The starting design is a nanobody (VHH) modelled against L-rhamnose mutarotase.

Target sequence: MSRLALHSRLIAGTEQSYEREHARVWPELITVMRAAGIDDWSIWRSGRDLFHLVECDDYEAAVARLADDPVDQRWQQHMSRFVEGFAQNADGGRTLRHVWTMSEQLG

Starting design: QLQLVESGGGLVQAGGSLRLSCTASGSANVLGWFRQGPGKEREFVASISVSDGIIYYVDSVKGRFTISRDNAKNTLYLQMNSLKSEDTAVYYCAAFIIKGPQVERHWGKGTRVTVSS

A model of the two together, with the target as the first chain:
């Protein structure tokens, strides 16, 4: 099972609107995300910062399958009012650097 | 690679009008306008989807501002009518390249709009 972490930021003042939009994410978006290979997606907020935990065996492949999906396109435009974007790594990647997992050490 | 060049800012009296333009050097999925007023954070103003023309506005500009696009010139416009002092800001053209859950955001350098009473 593969997990990855992402960091994105909200535009100031949109924090409550963002949370309200995620009270019930479009069922059709969930359908296309799962069909693309995304098993789960959790989001935490601290101020304007969003932290995402994504369960997906091949995130790059899932992103490629979603790139032209019209449901995802509409959702991303819908969210463009609130989100500044995702942070990039020093090497241009969009995932956070993994540091430590307790179970990997125990195993 | 994607470049955005704004123009049309200036000084205008309250109640007046301005039209902002933004020329894009490449393709994007969504084009839009954001603004940053003195001492404030950047805020969303308006956006338009390139493929289907769906438009969003922030509530404070509804009925006063109109976003539009000229496909032939790859140019985005913001018609701003009935301007108020609170519309004073640097206006940024924005382009969003949507790659699934990943969204690349590109910004112009901005054009200043000052609304005086």
């Amino acid at each position: 099972m593969s997990r990855l972490a992402l960091h994105s930021r909200l535009i100031a003042g949109t924090e409550q609107s963002y949370e309200r939009e995620h009270a019930r994410v479009w069922p059709e978006l969930i359908t296309v995300m799962r069909a693309a290979g995304i098993d789960d997606w959790s989001i935490w907020r601290s101020g304007r910062d969003l932290f995402h935990l994504v369960e997906c065996d091949d995130y790059e492949a899932a992103v490629a399958r979603l790139a032209d999906d019209p449901v995802d396109q509409r959702w991303q435009q819908h969210m463009s009012r609130f989100v500044e974007g995702f942070a990039q790594n020093a090497d241009g990647g969009r995932t956070l650097r993994h540091v430590w997992t307790m179970s990997e050490q125990l195993g | 690679q994607l470049q955005l060049v704004e123009s049309g800012g200036g000084l205008v009296q309250a109640g007046g009008s301005l039209r902002l333009s933004c020329t894009a050097s490449g393709s994007a999925n969504v084009l839009g306008w954001f603004r940053q007023g003195p001492g404030k954070e950047r805020e969303f103003v308006a956006s338009i989807s390139v493929s289907d023309g769906i438009i969003y506005y922030v509530d404070s500009v509804k009925g006063r501002f109109t976003i539009s696009r000229d496909n032939a010139k790859n140019t985005l416009y913001l018609q701003m009518n009935s301007l108020k002092s609170e519309d004073t800001a640097v206006y940024y053209c924005a382009a969003f390249i949507i790659k699934g859950p990943q969204v690349e955001r590109h910004w112009g350098k901005g054009t200043r709009v000052t609304v005086s009473s």

Structures and binding changes alike come from a computational model, not from measurement. Numbering is sequential along each chain rather than by an antibody scheme, and residues belong to the binder unless labelled as the target's.

Asn29, Val30, Phe44, Ile54, Tyr56, Phe96, Ile98 and Val103 lie along the target's helical stretch from Gln73 to Arg81. Pro101 rests on a hydrophobic patch of target Trp41, Val63 and Leu66. Elsewhere, Arg105 hydrogen-bonds to target backbone, Phe34 touches target Ile11, and Glu41 forms a salt bridge with target Arg48. Each mutant is made from and compared with the current lead, initially this design.

## Mutant 1

Gly100 grazes target Val63, Leu66, Ala67, Asp72 and Gln76, while Arg105 hydrogen-bonds to the backbone of target Val83 and Glu84. What's the verdict on Gly100Gln + Arg105Asn?

Result: Unfavourable, with weaker predicted binding. The mutant cannot be placed reliably, so its contacts are unknown. Glutamine may crowd the loop, or asparagine may fall short of the target backbone.

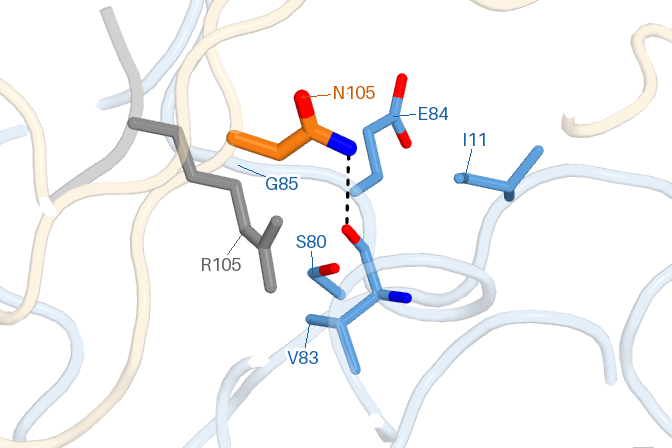
Arg105Asn near target Val83 and Glu84, with the old side chain gray, the new one orange and target residues blue. The close-ups each come from a single predicted structure, whose polar contacts are dashed; only those that persist from model to model count as bonds in the text.

## Mutant 2

The backbone of Ile54 hydrogen-bonds to target Gln77, whereas Asp52 and Glu104 make no lasting contact. Is Asp52His + Ile54Met + Glu104Trp a help, a hindrance or neither?

Result: Neither, really, in the prediction, so the starting design stays. Met54 keeps the backbone bond and touches target Arg74. His52 and Trp104 find no stable partner, which may explain the lack of change.

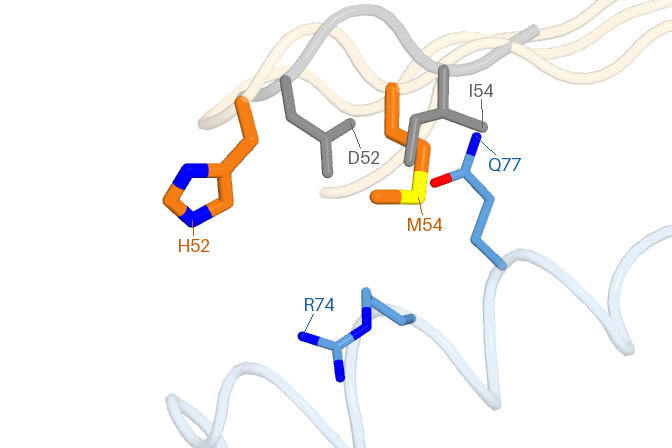
Ile54Met and Asp52His, with target Arg74 and Gln77.

## Mutant 3

Ile54 has its backbone bond to target Gln77, and Phe96 lies against target Ser80. True or false: Ile54Thr + Phe96Trp would favour binding.

Result: True, by a large predicted margin, and this becomes the current lead. Trp96 covers target Met79, Ser80 and Val83 and hydrogen-bonds to the backbone of target Gln76. Thr54 loses contact, while Ser49 gains a hydrogen bond to target Gln77. Tryptophan's broader ring and NH donor plausibly suit this site, though the two substitutions were not tested separately.

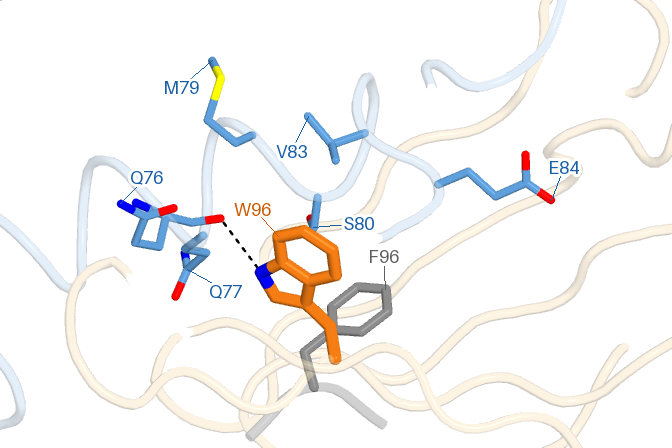
Phe96Trp beside target Gln76, Met79, Ser80 and Val83.

## Mutant 4

Trp96 spans target Gln76, Met79, Ser80 and Val83, and Arg105 now bonds to the backbone of target Ser80, Val83 and Glu84. Is Trp96His + Arg105Leu likely to make the binder stickier?

Result: No, it is predicted to be far less sticky. His96 touches and hydrogen-bonds to target Ser80 alone, and Leu105 merely leans on target Glu84. The smaller ring probably covers too little, and leucine's side chain cannot donate hydrogen bonds.

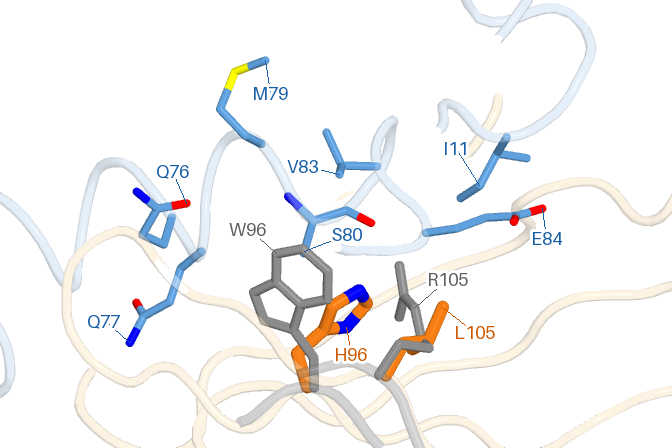
Trp96His and Arg105Leu, with target Met79, Ser80, Val83 and Glu84.

## Mutant 5

Trp96 bonds to the backbone of target Gln76, Pro101 occupies the hydrophobic patch, and Gln102 touches target Val63. Does Trp96Phe + Pro101Ile + Gln102Leu favour binding or disfavour it?

Result: It strongly disfavours modelled binding. Phe96 retains only target Ser80, Ile101 trades target Val63 and Leu66 for target Tyr59, and Leu102 reaches target Phe86. Losses at 96 and 101 may outweigh anything the leucine offers.

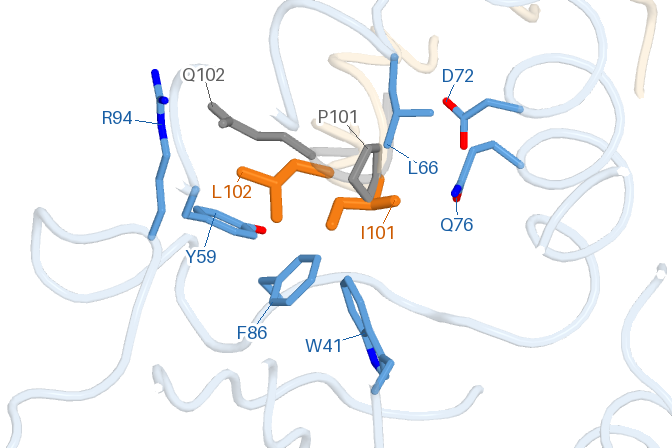
Pro101Ile and Gln102Leu, with target Trp41, Tyr59, Leu66 and Phe86.

## Mutant 6

Ser49 hydrogen-bonds to target Gln77, and Trp96 rests on target Met79, Ser80 and Val83. What's the verdict on Ser49Asp + Trp96Arg?

Result: Unfavourable, with much weaker computed binding. No dependable pose emerges to explain it, although burying new charges without partners is generally costly.

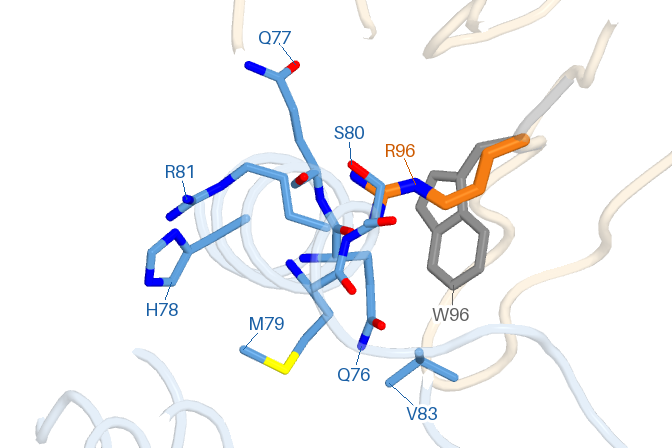
Trp96Arg laid onto the earlier design's pose, near target Gln76, Met79, Ser80 and Val83.

## Mutant 7

Ser49 and Trp96 hydrogen-bond to the target helix, where Ile98 lies across target Gln73, Gln76 and Gln77. Would Ser49Asn + Trp96Thr + Ile98Gln help, hinder or do neither?

Result: A large predicted hindrance. Asn49 touches target Gln77 without the hydrogen bond, and Thr96 has no steady partner. Gln98 gains a bond to the backbone of target Gln73, apparently too little to compensate.

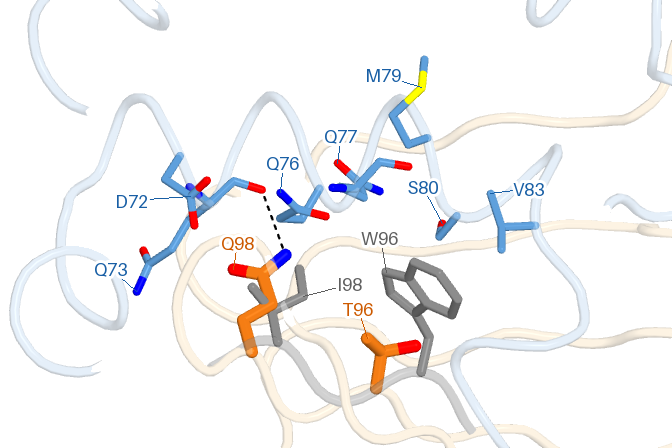
Ile98Gln and Trp96Thr, with target Gln73, Gln76, Met79 and Ser80.

## Mutant 8

Gln102 touches target Val63, Val103 meets target Gln76 and Phe86, and Arg105 bonds to the backbone of target Ser80, Val83 and Glu84. True or false: Gln102Leu + Val103Asn + Arg105Trp would favour binding.

Result: True. Predicted binding improves greatly, making this the current lead. Leu102 nestles among target Leu6, Ser8, His52 and Phe86. Asn103 hydrogen-bonds to target Gln76, as does the Pro101 backbone. Trp105 keeps bonds to the backbone of target Ser80 and Val83 and pairs backbone to backbone with target Glu84, while Glu104 settles onto target Gly85 and Phe86. The loop seems to add nonpolar packing while still satisfying polar groups, but no single substitution can be credited.

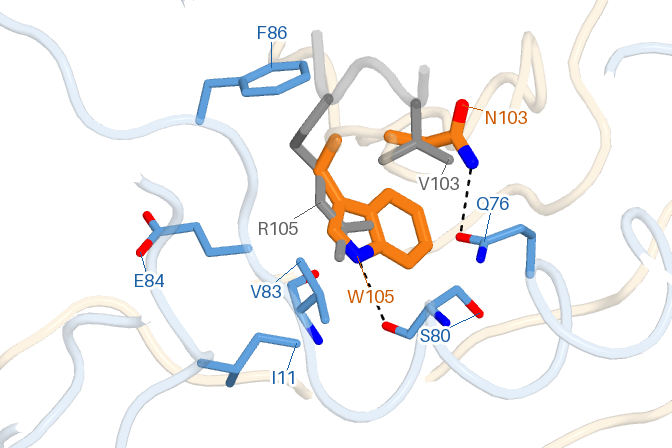
Arg105Trp and Val103Asn, with target Gln76, Ser80, Val83 and Glu84.

## Mutant 9

Pro101 sits on the hydrophobic patch, Leu102 fills the pocket by target Phe86, and Asn103 bonds to target Gln76. Is Pro101Leu + Leu102Gln + Asn103Ser likely to make the binder stickier?

Result: No, it is expected to be less sticky. Leu101 keeps the patch and adds target Ile38 but loses the backbone bond to target Gln76, to which Ser103 still bonds. Gln102 touches only target Arg94, so the vacated pocket is a plausible cost.

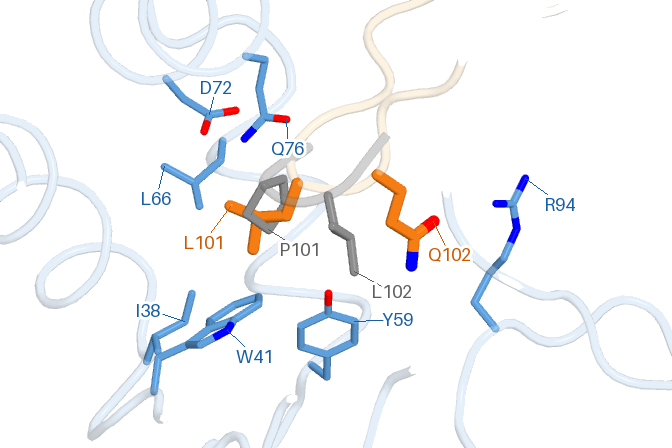
Pro101Leu and Leu102Gln, with target Ile38, Trp41, Leu66 and Arg94.

## Mutant 10

Asn29 skims target Gln73, Ser49 bonds to target Gln77, and Tyr56 lies against target Arg81. Does Asn29Ser + Ser49Arg + Tyr56Met favour binding or disfavour it?

Result: It disfavours predicted binding by a wide margin. Ser29 and Arg49 both touch target Gln77, and Ser29 bonds to it through its backbone, but the bond from position 49 is gone. Met56 hardly reaches target Arg81. Val30, Pro101 and Leu102 also lose contacts, suggesting a disturbance that spreads across the interface.

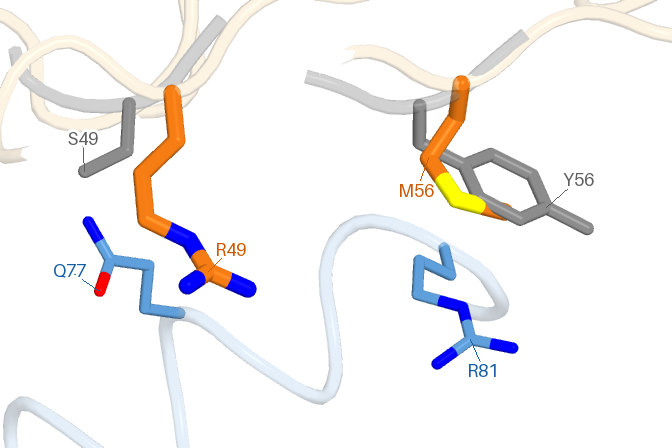
Ser49Arg and Tyr56Met, with target Gln77 and Arg81.

## Mutant 11

Ile55 has no regular target partner, Trp96 grips the target helix, and Pro101 meets target Trp41, Val63 and Leu66. What's the verdict on Ile55Thr + Trp96Phe + Pro101Ile?

Result: Unfavourable, as modelled binding weakens. Thr55 remains unengaged, Phe96 loses target Gln76 and Met79, and Ile101 contacts only target Trp41 and Tyr59. New hydrogen bonds from Asn29 and the Gly100 backbone apparently cannot repay these losses and a looser fit at Leu102.

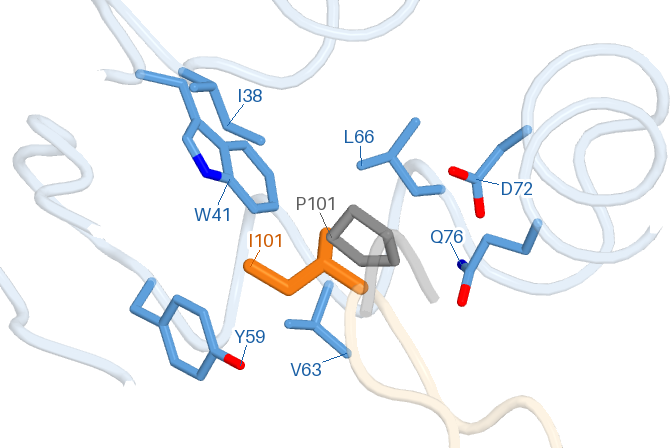
Pro101Ile among target Trp41, Tyr59, Val63 and Leu66.

## Mutant 12

In the current lead, Val30 touches target Gln77 and Asp52 hydrogen-bonds to it, while Leu102 contacts target Leu6, Ser8, His52 and Phe86. Is Val30Phe + Asp52Leu + Leu102Asn a help, a hindrance or neither?

Result: A hindrance to predicted binding. Phe30 reaches target Gln76 and Gln77, and Leu52 meets target Pro70, but Asn102 only brushes target Arg94. The binder shifts, losing the Glu41 salt bridge and the Ser49 and Trp96 hydrogen bonds. Both the shift and the empty pocket may contribute.

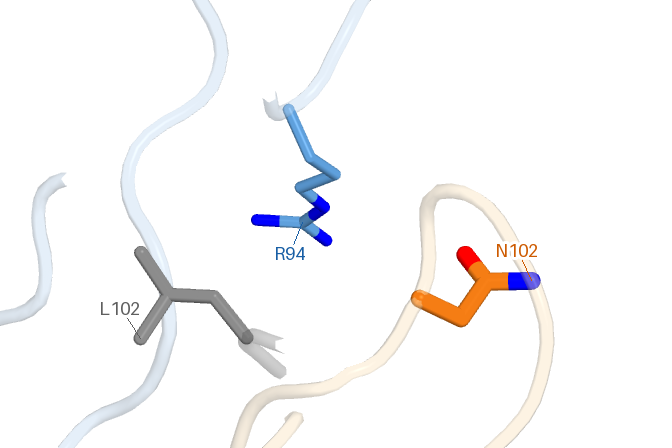
Leu102Asn near target Arg94, with the old binder laid onto the new pose.

## Mutant 13

Ile98 covers target Gln73, Gln76 and Gln77, and Pro101 holds the hydrophobic patch. Glu104 lies on target Gly85 and Phe86 and forms a salt bridge with target Arg94. True or false: Ile98Gly + Pro101Ile + Glu104Tyr would favour binding.

Result: False; computed binding is far weaker. Gly98 loses touch with the helix, Ile101 keeps the patch without the backbone bond to target Gln76, and Tyr104 meets target Gly85 and Asp91 with no salt bridge. Leu102 also loses much of its pocket. These costs probably add up.

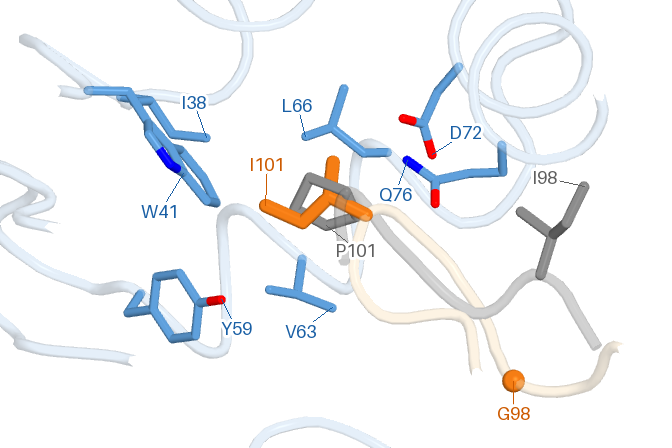
Pro101Ile and Ile98Gly, with target Trp41, Tyr59, Val63 and Gln76.

## Mutant 14

Ser51 grazes target Gln77, and Gly100 lightly touches target Val63, Ala67, Asp72 and Gln76. Is Ser51Gly + Gly100Ala likely to make the binder stickier?

Result: No, it is predicted to be much less sticky. Gly51 makes no lasting contact, and Ala100 just skims target Val63 and Ala67. Pro101 loses target Trp41 and Leu66, and Ile98 loses target Gln73, suggesting that even a methyl group at 100 may unseat the loop.

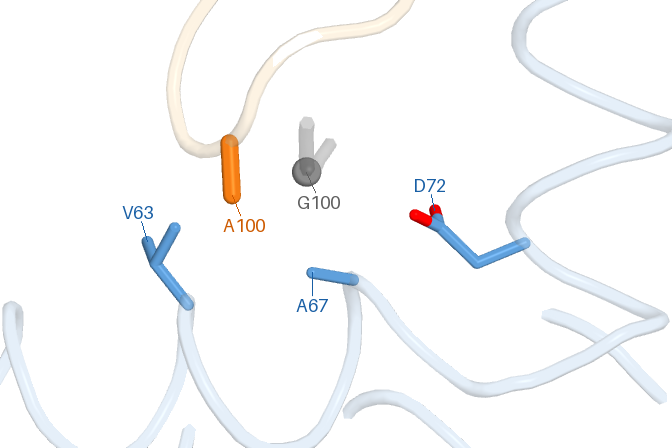
Gly100Ala beside target Val63, Ala67 and Asp72.

## Mutant 15

Trp96 and Asn103 both hydrogen-bond to target Gln76, while Gly100 skirts the hydrophobic patch. Does Trp96Leu + Gly100Tyr + Asn103Thr favour binding or disfavour it?

Result: It heavily disfavours predicted binding. Thr103 preserves its bond, but Leu96 touches only target Ser80. Tyr100 reaches target Trp41, Val63, Leu66 and Asp72, while Pro101 loses target Val63. Tyrosine may be competing with proline for the patch, and leucine cannot supply tryptophan's hydrogen bond.

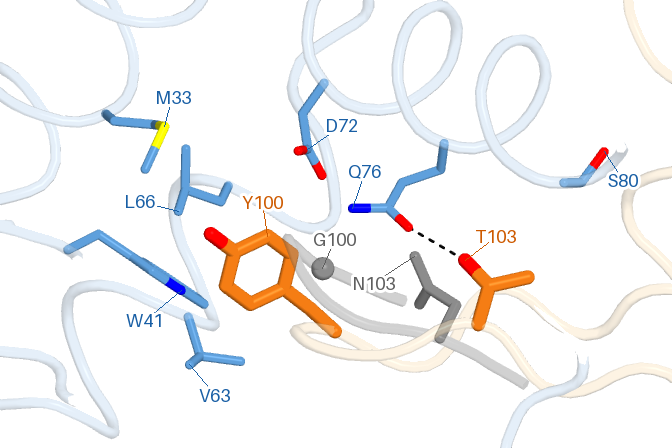
Gly100Tyr and Asn103Thr, with target Trp41, Val63, Leu66 and Gln76.

## Mutant 16

Ser51 makes glancing contact with target Gln77, as Gly100 does with target Val63, Ala67, Asp72 and Gln76. What's the verdict on Ser51His + Gly100His?

Result: Unfavourable, with far weaker modelled binding. His51 finds no stable partner, and His100 presses on target Val63 and Leu66. Pro101 gains target Tyr59 but loses target Leu66 and its backbone bond to target Gln76. Again, a side chain at 100 seems to displace its neighbour.

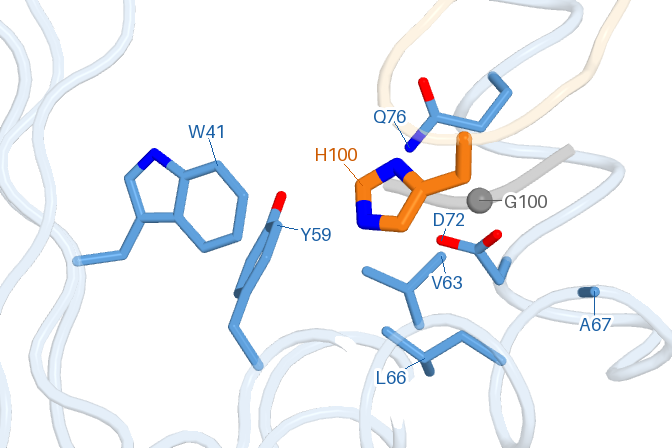
Gly100His among target Tyr59, Val63, Leu66 and Gln76.

## What this target wants

The best design is mutant 8, carrying Ile54Thr + Phe96Trp + Gln102Leu + Val103Asn + Arg105Trp. It is predicted to bind far better than the start, with a confidently modelled interface.

Final design: QLQLVESGGGLVQAGGSLRLSCTASGSANVLGWFRQGPGKEREFVASISVSDGTIYYVDSVKGRFTISRDNAKNTLYLQMNSLKSEDTAVYYCAAWIIKGPLNEWHWGKGTRVTVSS

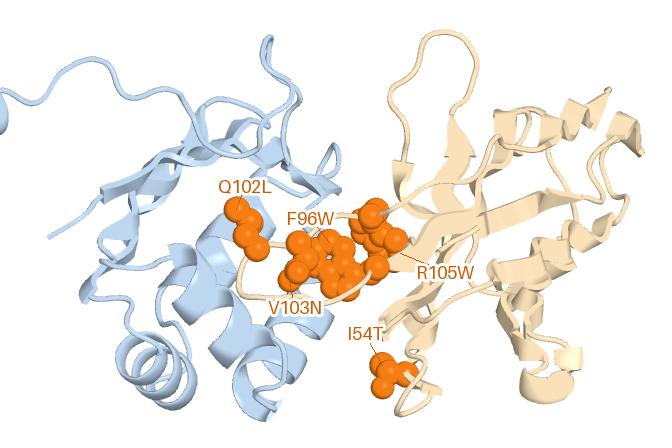
The whole final complex, with the target pale blue, the binder pale orange and side chains that differ from the start as orange spheres.

Because substitutions always came in groups, preferences at single positions are inferences. Along the target helix, the predictions favour tryptophan at 96 for broad packing and a hydrogen bond to target backbone, supported by isoleucine at 98 and tyrosine at 56. They also favour small polar side chains facing the target's glutamines: Ser49 and Asp52 for target Gln77, and Asn103 for target Gln76.

At the hydrophobic patch, they favour glycine at 100 followed by proline at 101. Around the target strand from Glu84 to Phe86, they favour nonpolar leucine in the pocket at 102, an acidic residue at 104 for target Arg94, and tryptophan at 105, which both packs and hydrogen-bonds.

The predictions argue against replacing Trp96 or Pro101, adding a side chain at 100, or making Leu102 polar, since every mutant that did so fared worse. They favour new contacts that leave these neighbouring residues seated.